The binder covers a largely helical surface of superoxide dismutase from Halobacteria, where tryptophans, tyrosines and histidines lie among acidic side chains and adjoining loops.

The target sequence is: MSYELDPLPYDHDALEPHISEQVLTWHHDTHHQGYVNGWNSAEETLEHNRESHEFGSSAGAIRDVTHNSSGHILHDLFWQNMSPEGGHEPSGELADRIAEDFGSYDAWKGEFEAAAGDASGWALLVYDTFSNQLRNVVVDNHDQGAIWGGHPILALDVWEHSYYYDYGPARGDFVDAFFHVVDWEEPANRYDQAVQLFE

The starting design, an 87-residue minibinder, is: MTRKERGKKWTREELEEILRALEEIVARLLRDARRDRRFVRRNREAFAFLEEARERYRETRSMESYEDLLYALLWMKDALEEWLRSR

The predicted pose of the binder on its target:
Amino acid sequence: MSYELDPLPYDHDALEPHISEQVLTWHHDTHHQGYVNGWNSAEETLEHNRESHEFGSSAGAIRDVTHNSSGHILHDLFWQNMSPEGGHEPSGELADRIAEDFGSYDAWKGEFEAAAGDASGWALLVYDTFSNQLRNVVVDNHDQGAIWGGHPILALDVWEHSYYYDYGPARGDFVDAFFHVVDWEEPANRYDQAVQLFE
Amino acid sequence: MTRKERGKKWTREELEEILRALEEIVARLLRDARRDRRFVRRNREAFAFLEEARERYRETRSMESYEDLLYALLWMKDALEEWLRSR
Repeated sequence: MSYELDPLPYDHDALEPHISEQVLTWHHDTHHQGYVNGWNSAEETLEHNRESHEFGSSAGAIRDVTHNSSGHILHDLFWQNMSPEGGHEPSGELADRIAEDFGSYDAWKGEFEAAAGDASGWALLVYDTFSNQLRNVVVDNHDQGAIWGGHPILALDVWEHSYYYDYGPARGDFVDAFFHVVDWEEPANRYDQAVQLFE
Repeated sequence: MTRKERGKKWTREELEEILRALEEIVARLLRDARRDRRFVRRNREAFAFLEEARERYRETRSMESYEDLLYALLWMKDALEEWLRSR
């Protein structure tokens, strides 16, 4: 089993001036690659342990799979829910559901921004299959705060390495900038897929 | 150095002070964290990038290598803060 880093869906400078070419280069090409490498390494350890029937390191490798797969998956979603064509509000079924579950787009956005301001890693919008509703989620690190029925549909990385080169300590400015590049096409597709599993 | 600060002319001494401050924070936290084998294993890419960035900056002293080193230190600092919270 061998996972690979997918290319960015746009040129490395496509999100300027909101996210610099330099940050996308570091964050995708080097940082995200590290999660892919760590995931593959952990899976390799587990395969060797099964073959040798020596399981002393297996619990650690299992935790490494969770950590690294979460890092890889969230970063993939993050790249996919931004584009140079972004900066609009959602439309269609997802927009209707946001208004229904949160009261309005503005109420959702205010709550999401609060989550982003507090998170030690990520703010997510998820479709929670268990309660059949959308939720904002604070994810500390890459794997703490998950809802076990939650399907991630929008992700914002608020680790300092995501924004500090561009914005310094002003995380709020980065969050504002994200809304200039957010592209709701991928979140809408993920929402549609998740809802179809229950209908 | 932030994007807002890049339009400002910085002295070498000011740039070195920023690096020294970040290196000090990272070194302090690493004193304990590097004894945790899970932390070291999870972050070997961050360690490798930081060591390469330190070497490139030592060799060239260019603005490009300076910025690589700043990013490497931020990456390690994030990893260390994650480690602190999970203790």

Nothing here is measured: every structure and outcome is a prediction. Each mutant is made from, and compared with, the best design so far, called the reference.

Binder loop residue Arg3 forms a salt bridge with target Glu16 and touches Pro17, Ser20 and Asp166. How would Arg3Glu change the interaction?

It would greatly strengthen it, by prediction, and this mutant becomes the reference. Glu3 makes no lasting contact, but the binder shifts and its Trp10 settles against target Tyr165 and Gly168. The benefit probably comes from this rearrangement.

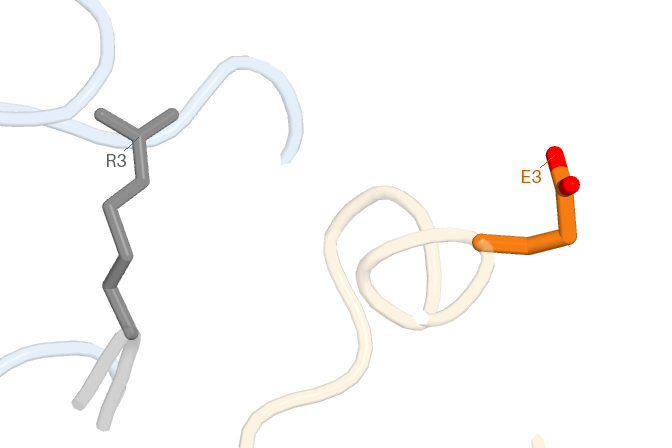
Arg3Glu, with the old binder overlaid on the new pose, the old side chain gray and the new orange; target residues, blue in close-ups, are too distant to appear. Dashes in these pictures mark polar contacts in a single prediction; the text follows the consensus of the predictions, so the two can differ.

In the binder's third helix, Glu67 touches target Trp26 and Tyr165, while Glu82 hydrogen-bonds to target His67. After Glu67Arg and Glu82Ser, does the binder bind more or less avidly?

Much less avidly, the prediction suggests. Arg67 keeps the same partners, and Ser82 contacts target Asn141 and Trp159. Binder Trp10 loses its hold, which may explain the decline, though neither replacement can be singled out.

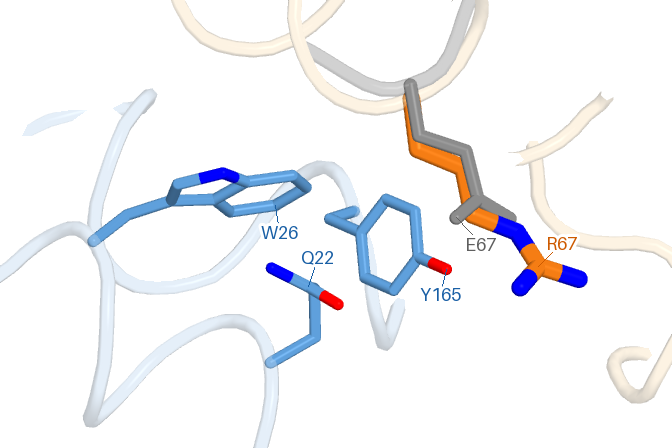
Glu67Arg with target Gln22, Trp26 and Tyr165.

On the same helix, Leu74 rests against target His161 and Tyr164, and Arg85 pairs with target Asp140. Briefly, what do Leu74Val and Arg85Lys do to binding?

They impair predicted binding. Val74 keeps both partners and adds target Glu160, while Lys85 hydrogen-bonds to target Ser120. The salt bridge and binder Trp10's contacts disappear, and either loss could contribute.

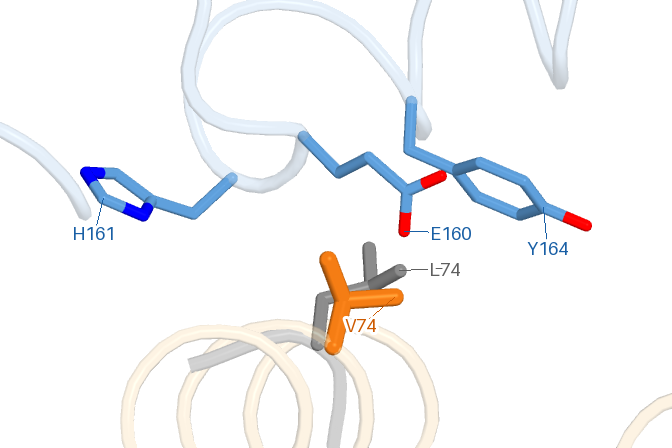
Leu74Val with target Glu160, His161 and Tyr164.

Binder loop residues Met1 and Arg6 have no stable target contacts in the reference. Is the Met1Leu, Arg6Pro mutant affinity-enhancing, affinity-reducing or neutral?

Affinity-enhancing, as modelled, and both replacements are carried forward. Leu1 lies against target Tyr164, Pro6 grazes target Asp166, and binder Lys4 gains a hydrogen bond to that aspartate's backbone. Added nonpolar contact and a stiffer loop may both help.

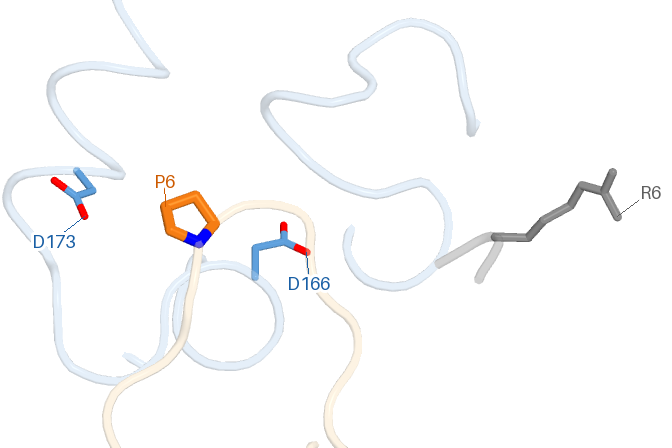
Arg6Pro with target Asp166 and Asp173, the old binder overlaid on the new pose.

Binder Leu1 touches target Tyr164, and Phe49, in the binder's second helix, touches target Thr30. Is binding better after Leu1Ala and Phe49Trp, or not?

No, it is predicted to be worse. Trp49 adds contact with target Trp26, but Ala1 holds nothing and binder Lys4 releases target Asp166. The larger ring apparently cannot offset a looser loop, although the replacements' effects are not separated.

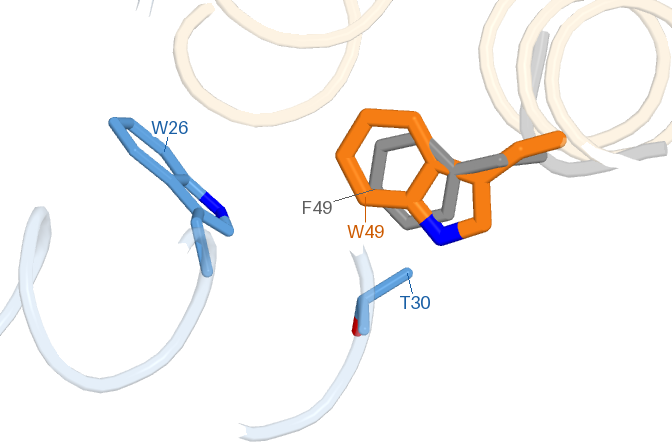
Phe49Trp with target Trp26 and Thr30.

Binder Glu67 hydrogen-bonds to target Tyr165, while Tyr71, a helical turn away, nestles among target Trp26, His31 and His161. How would Glu67Tyr with Tyr71Ile change the interaction?

The pair would sharply weaken the computed interaction. Tyr67 keeps its hydrogen bond but trades target Trp26 for Gln22, and Ile71 reaches only Trp26. Losing the ring and hydroxyl that engaged the histidines is a plausible cause, though position 67 may share responsibility.

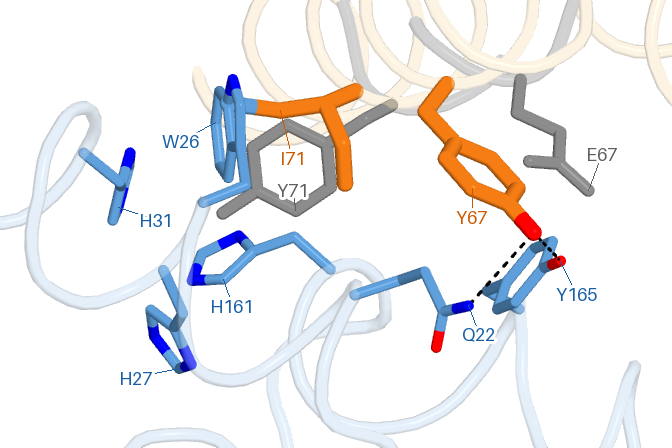
Glu67Tyr and Tyr71Ile with target Gln22, Trp26, His31, His161 and Tyr165.

Binder Leu74 sits against the rings of target His161 and Tyr164. After Leu74Ala, does the binder bind more or less avidly?

Far less avidly, according to the prediction. Ala74 only brushes His161, and binder Tyr71 loses target His31. This lone replacement suggests that the site needs more nonpolar bulk than a methyl group supplies.

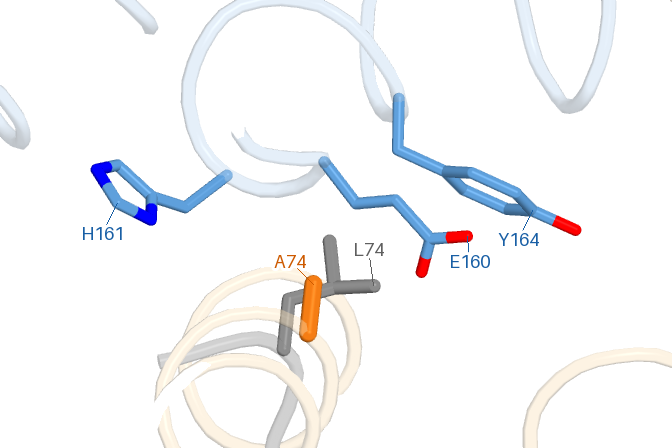
Leu74Ala with target Glu160, His161 and Tyr164.

Arg41, in the binder's second helix, forms a salt bridge with target Asp64. In short, what does Arg41His do to binding?

It has essentially no predicted effect. His41 scarcely reaches Asp64, so the bridge seems dispensable, perhaps because binder Arg42 also pairs with that aspartate.

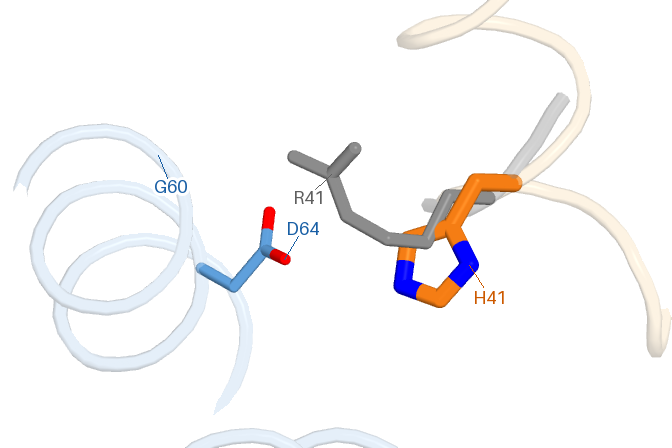
Arg41His with target Gly60 and Asp64.

Leu1, at the binder's tip, leans on target Tyr164. Would you classify Leu1Trp as affinity-enhancing, affinity-reducing or neutral?

Neutral, as computed. Trp1 retains Tyr164 and adds target Pro169. Leucine may already provide most of the useful nonpolar contact here.

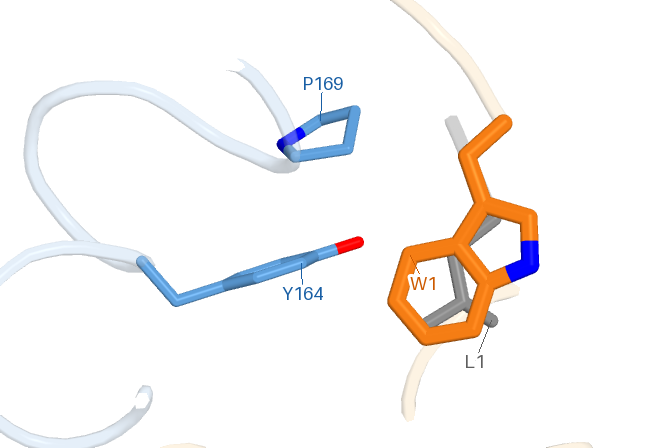
Leu1Trp with target Tyr164 and Pro169.

Binder loop residue Pro6 only skims target Asp166. Is binding better after Pro6Gly, or not?

No, modelled binding is worse. Gly6 has no persistent partner, and binder Lys4 loses Asp166. Proline restricts the backbone whereas glycine frees it, so proline's value probably lies in shaping the loop.

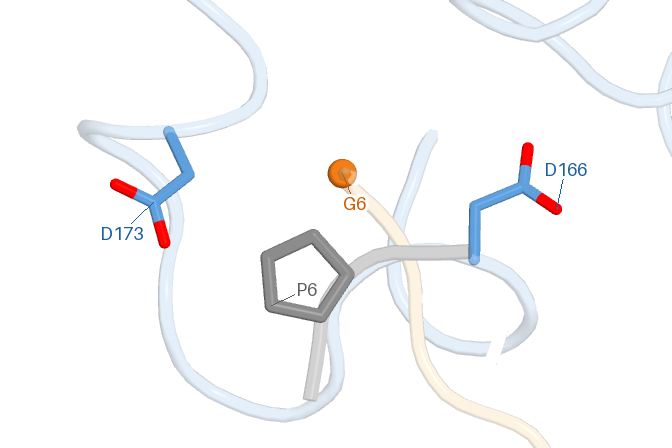
Pro6Gly with target Asp166 and Asp173.

Binder Arg41 pairs with target Asp64, and binder Tyr71 contacts target Trp26, His31 and His161. How would Arg41Leu with Tyr71Gly change the interaction?

They would be expected to weaken it greatly. No reliable pose emerges, so contacts cannot explain the result. Since position 41 tolerates histidine, suspicion falls on glycine, which removes a ring and tends to destabilize helices, but neither replacement is tested alone.

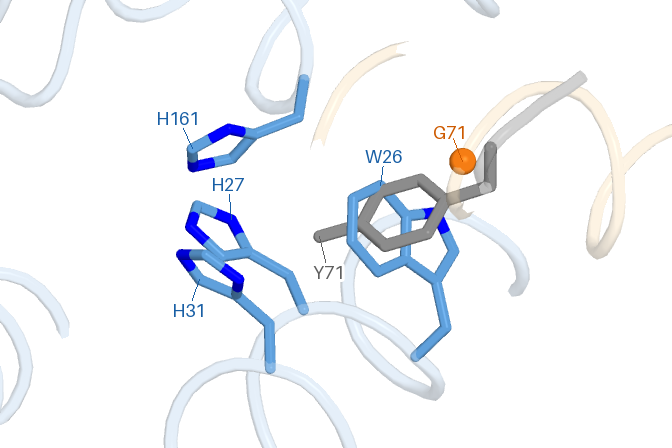
Tyr71Gly with target Trp26, His27, His31 and His161.

Asp68, in the binder's third helix, hydrogen-bonds to target Trp26. After Asp68Ser, does the binder bind more or less avidly?

Apparently neither; predicted binding looks unchanged. Ser68 makes only glancing contact with Trp26, suggesting that the hydrogen bond contributes little.

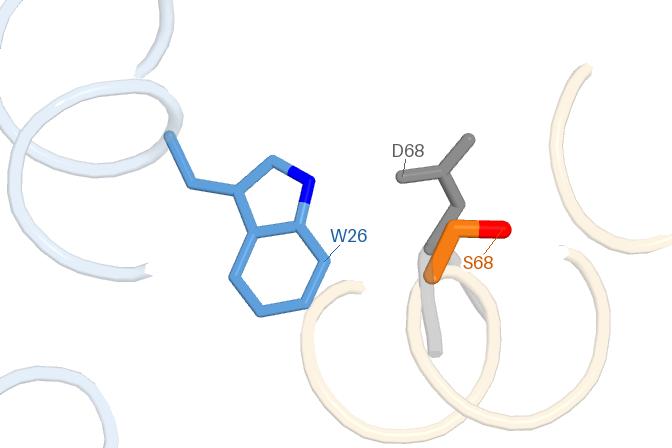
Asp68Ser with target Trp26.

Binder loop residue Lys9 lightly touches target Tyr165, and binder Phe49 rests on target Thr30. Briefly, what do Lys9Ala and Phe49Met do to binding?

They severely impair it in the prediction. Ala9 loses contact, and Met49 merely grazes target Trp26 and Thr30. Binder Lys4 and Trp10 also lose hydrogen bonds to the target backbone. Poorer helix packing, a disturbed loop or both could be responsible.

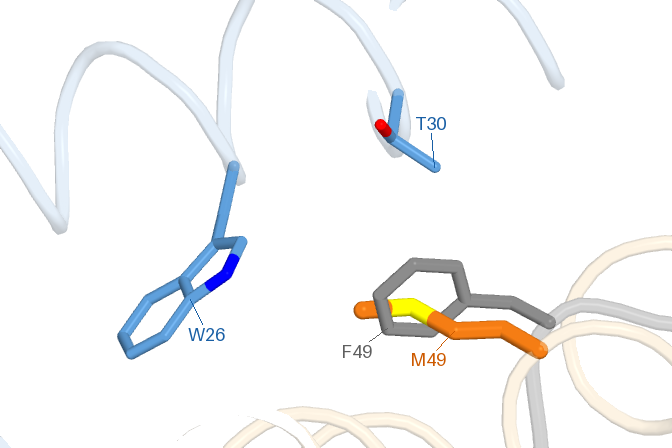
Phe49Met with target Trp26 and Thr30.

Binder loop residue Gly7 has no regular partner, while Arg42, in the second helix, contacts target Asp64 and His67. Is the Gly7Arg, Arg42Asn mutant affinity-enhancing, affinity-reducing or neutral?

Affinity-enhancing, by prediction, and it becomes the reference. Arg7 forms salt bridges with target Glu16 and Asp166 and hydrogen-bonds to the Pro17 backbone. Asn42 hydrogen-bonds to target Asp64 and Asn68. Either replacement may help. Arg7 occupies the acidic patch once held by binder Arg3, and may suit it better because binder Trp10 can stay against target Tyr165.

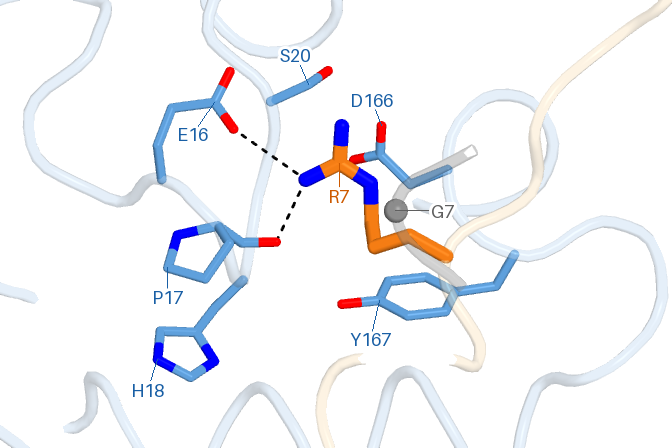
Gly7Arg with target Glu16, Pro17, Ser20, Asp166 and Tyr167.

Binder loop residue Lys4 now lacks a stable partner, while binder Glu82 hydrogen-bonds to target His67 and His142. Is binding better after Lys4Leu and Glu82Ala, or not?

Not better; computed binding is about the same. Leu4 stays unengaged, and Ala82 just brushes target Asn141 and Trp159. The lost hydrogen bonds may barely have repaid the cost of stripping water from glutamate.

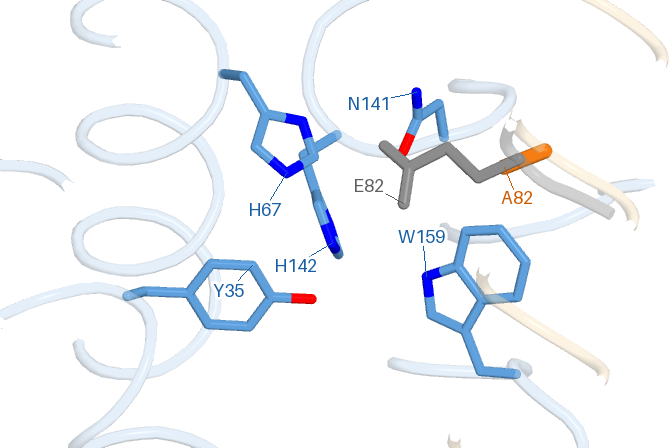
Glu82Ala with target His67, Asn141, His142 and Trp159.

The best design overall carries Met1Leu, Arg3Glu, Arg6Pro, Gly7Arg and Arg42Asn. Its interface is confidently modelled, and it is predicted to bind far better than the starting design.

Its sequence is: LTEKEPRKKWTREELEEILRALEEIVARLLRDARRDRRFVRNNREAFAFLEEARERYRETRSMESYEDLLYALLWMKDALEEWLRSR

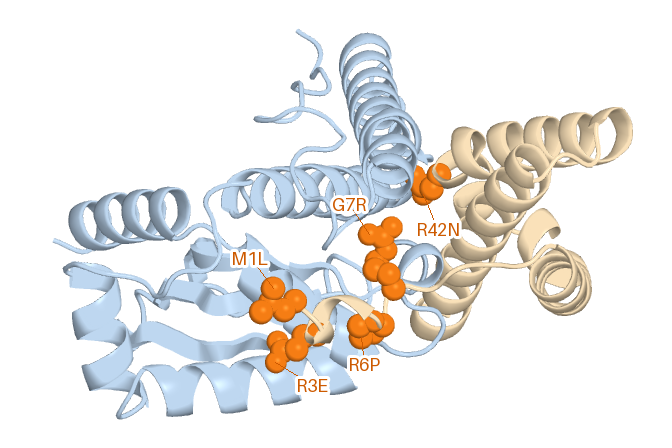
The final complex, with the target pale blue, the binder pale orange and side chains that differ from the start as orange spheres.

The predictions favor a binder with a bulky core: leucine at 74 against target His161 and Tyr164 and, judging from paired replacements, tyrosine at 71 beside target Trp26 and His31 and phenylalanine at 49 on target Thr30. In the binder's loop, they favor glutamate over arginine at 3, rigid proline at 6, and Trp10 seated on target Tyr165. Arginine at 7, facing target Glu16 and Asp166, is favored together with hydrogen-bonding asparagine at 42.

The polar contacts of binder positions 41, 68 and 82 appear more expendable, and bulk beyond leucine at position 1 brings no predicted gain. The changes to avoid are those that shrink the core side chains, make the loop more flexible or pull Trp10 away from the target.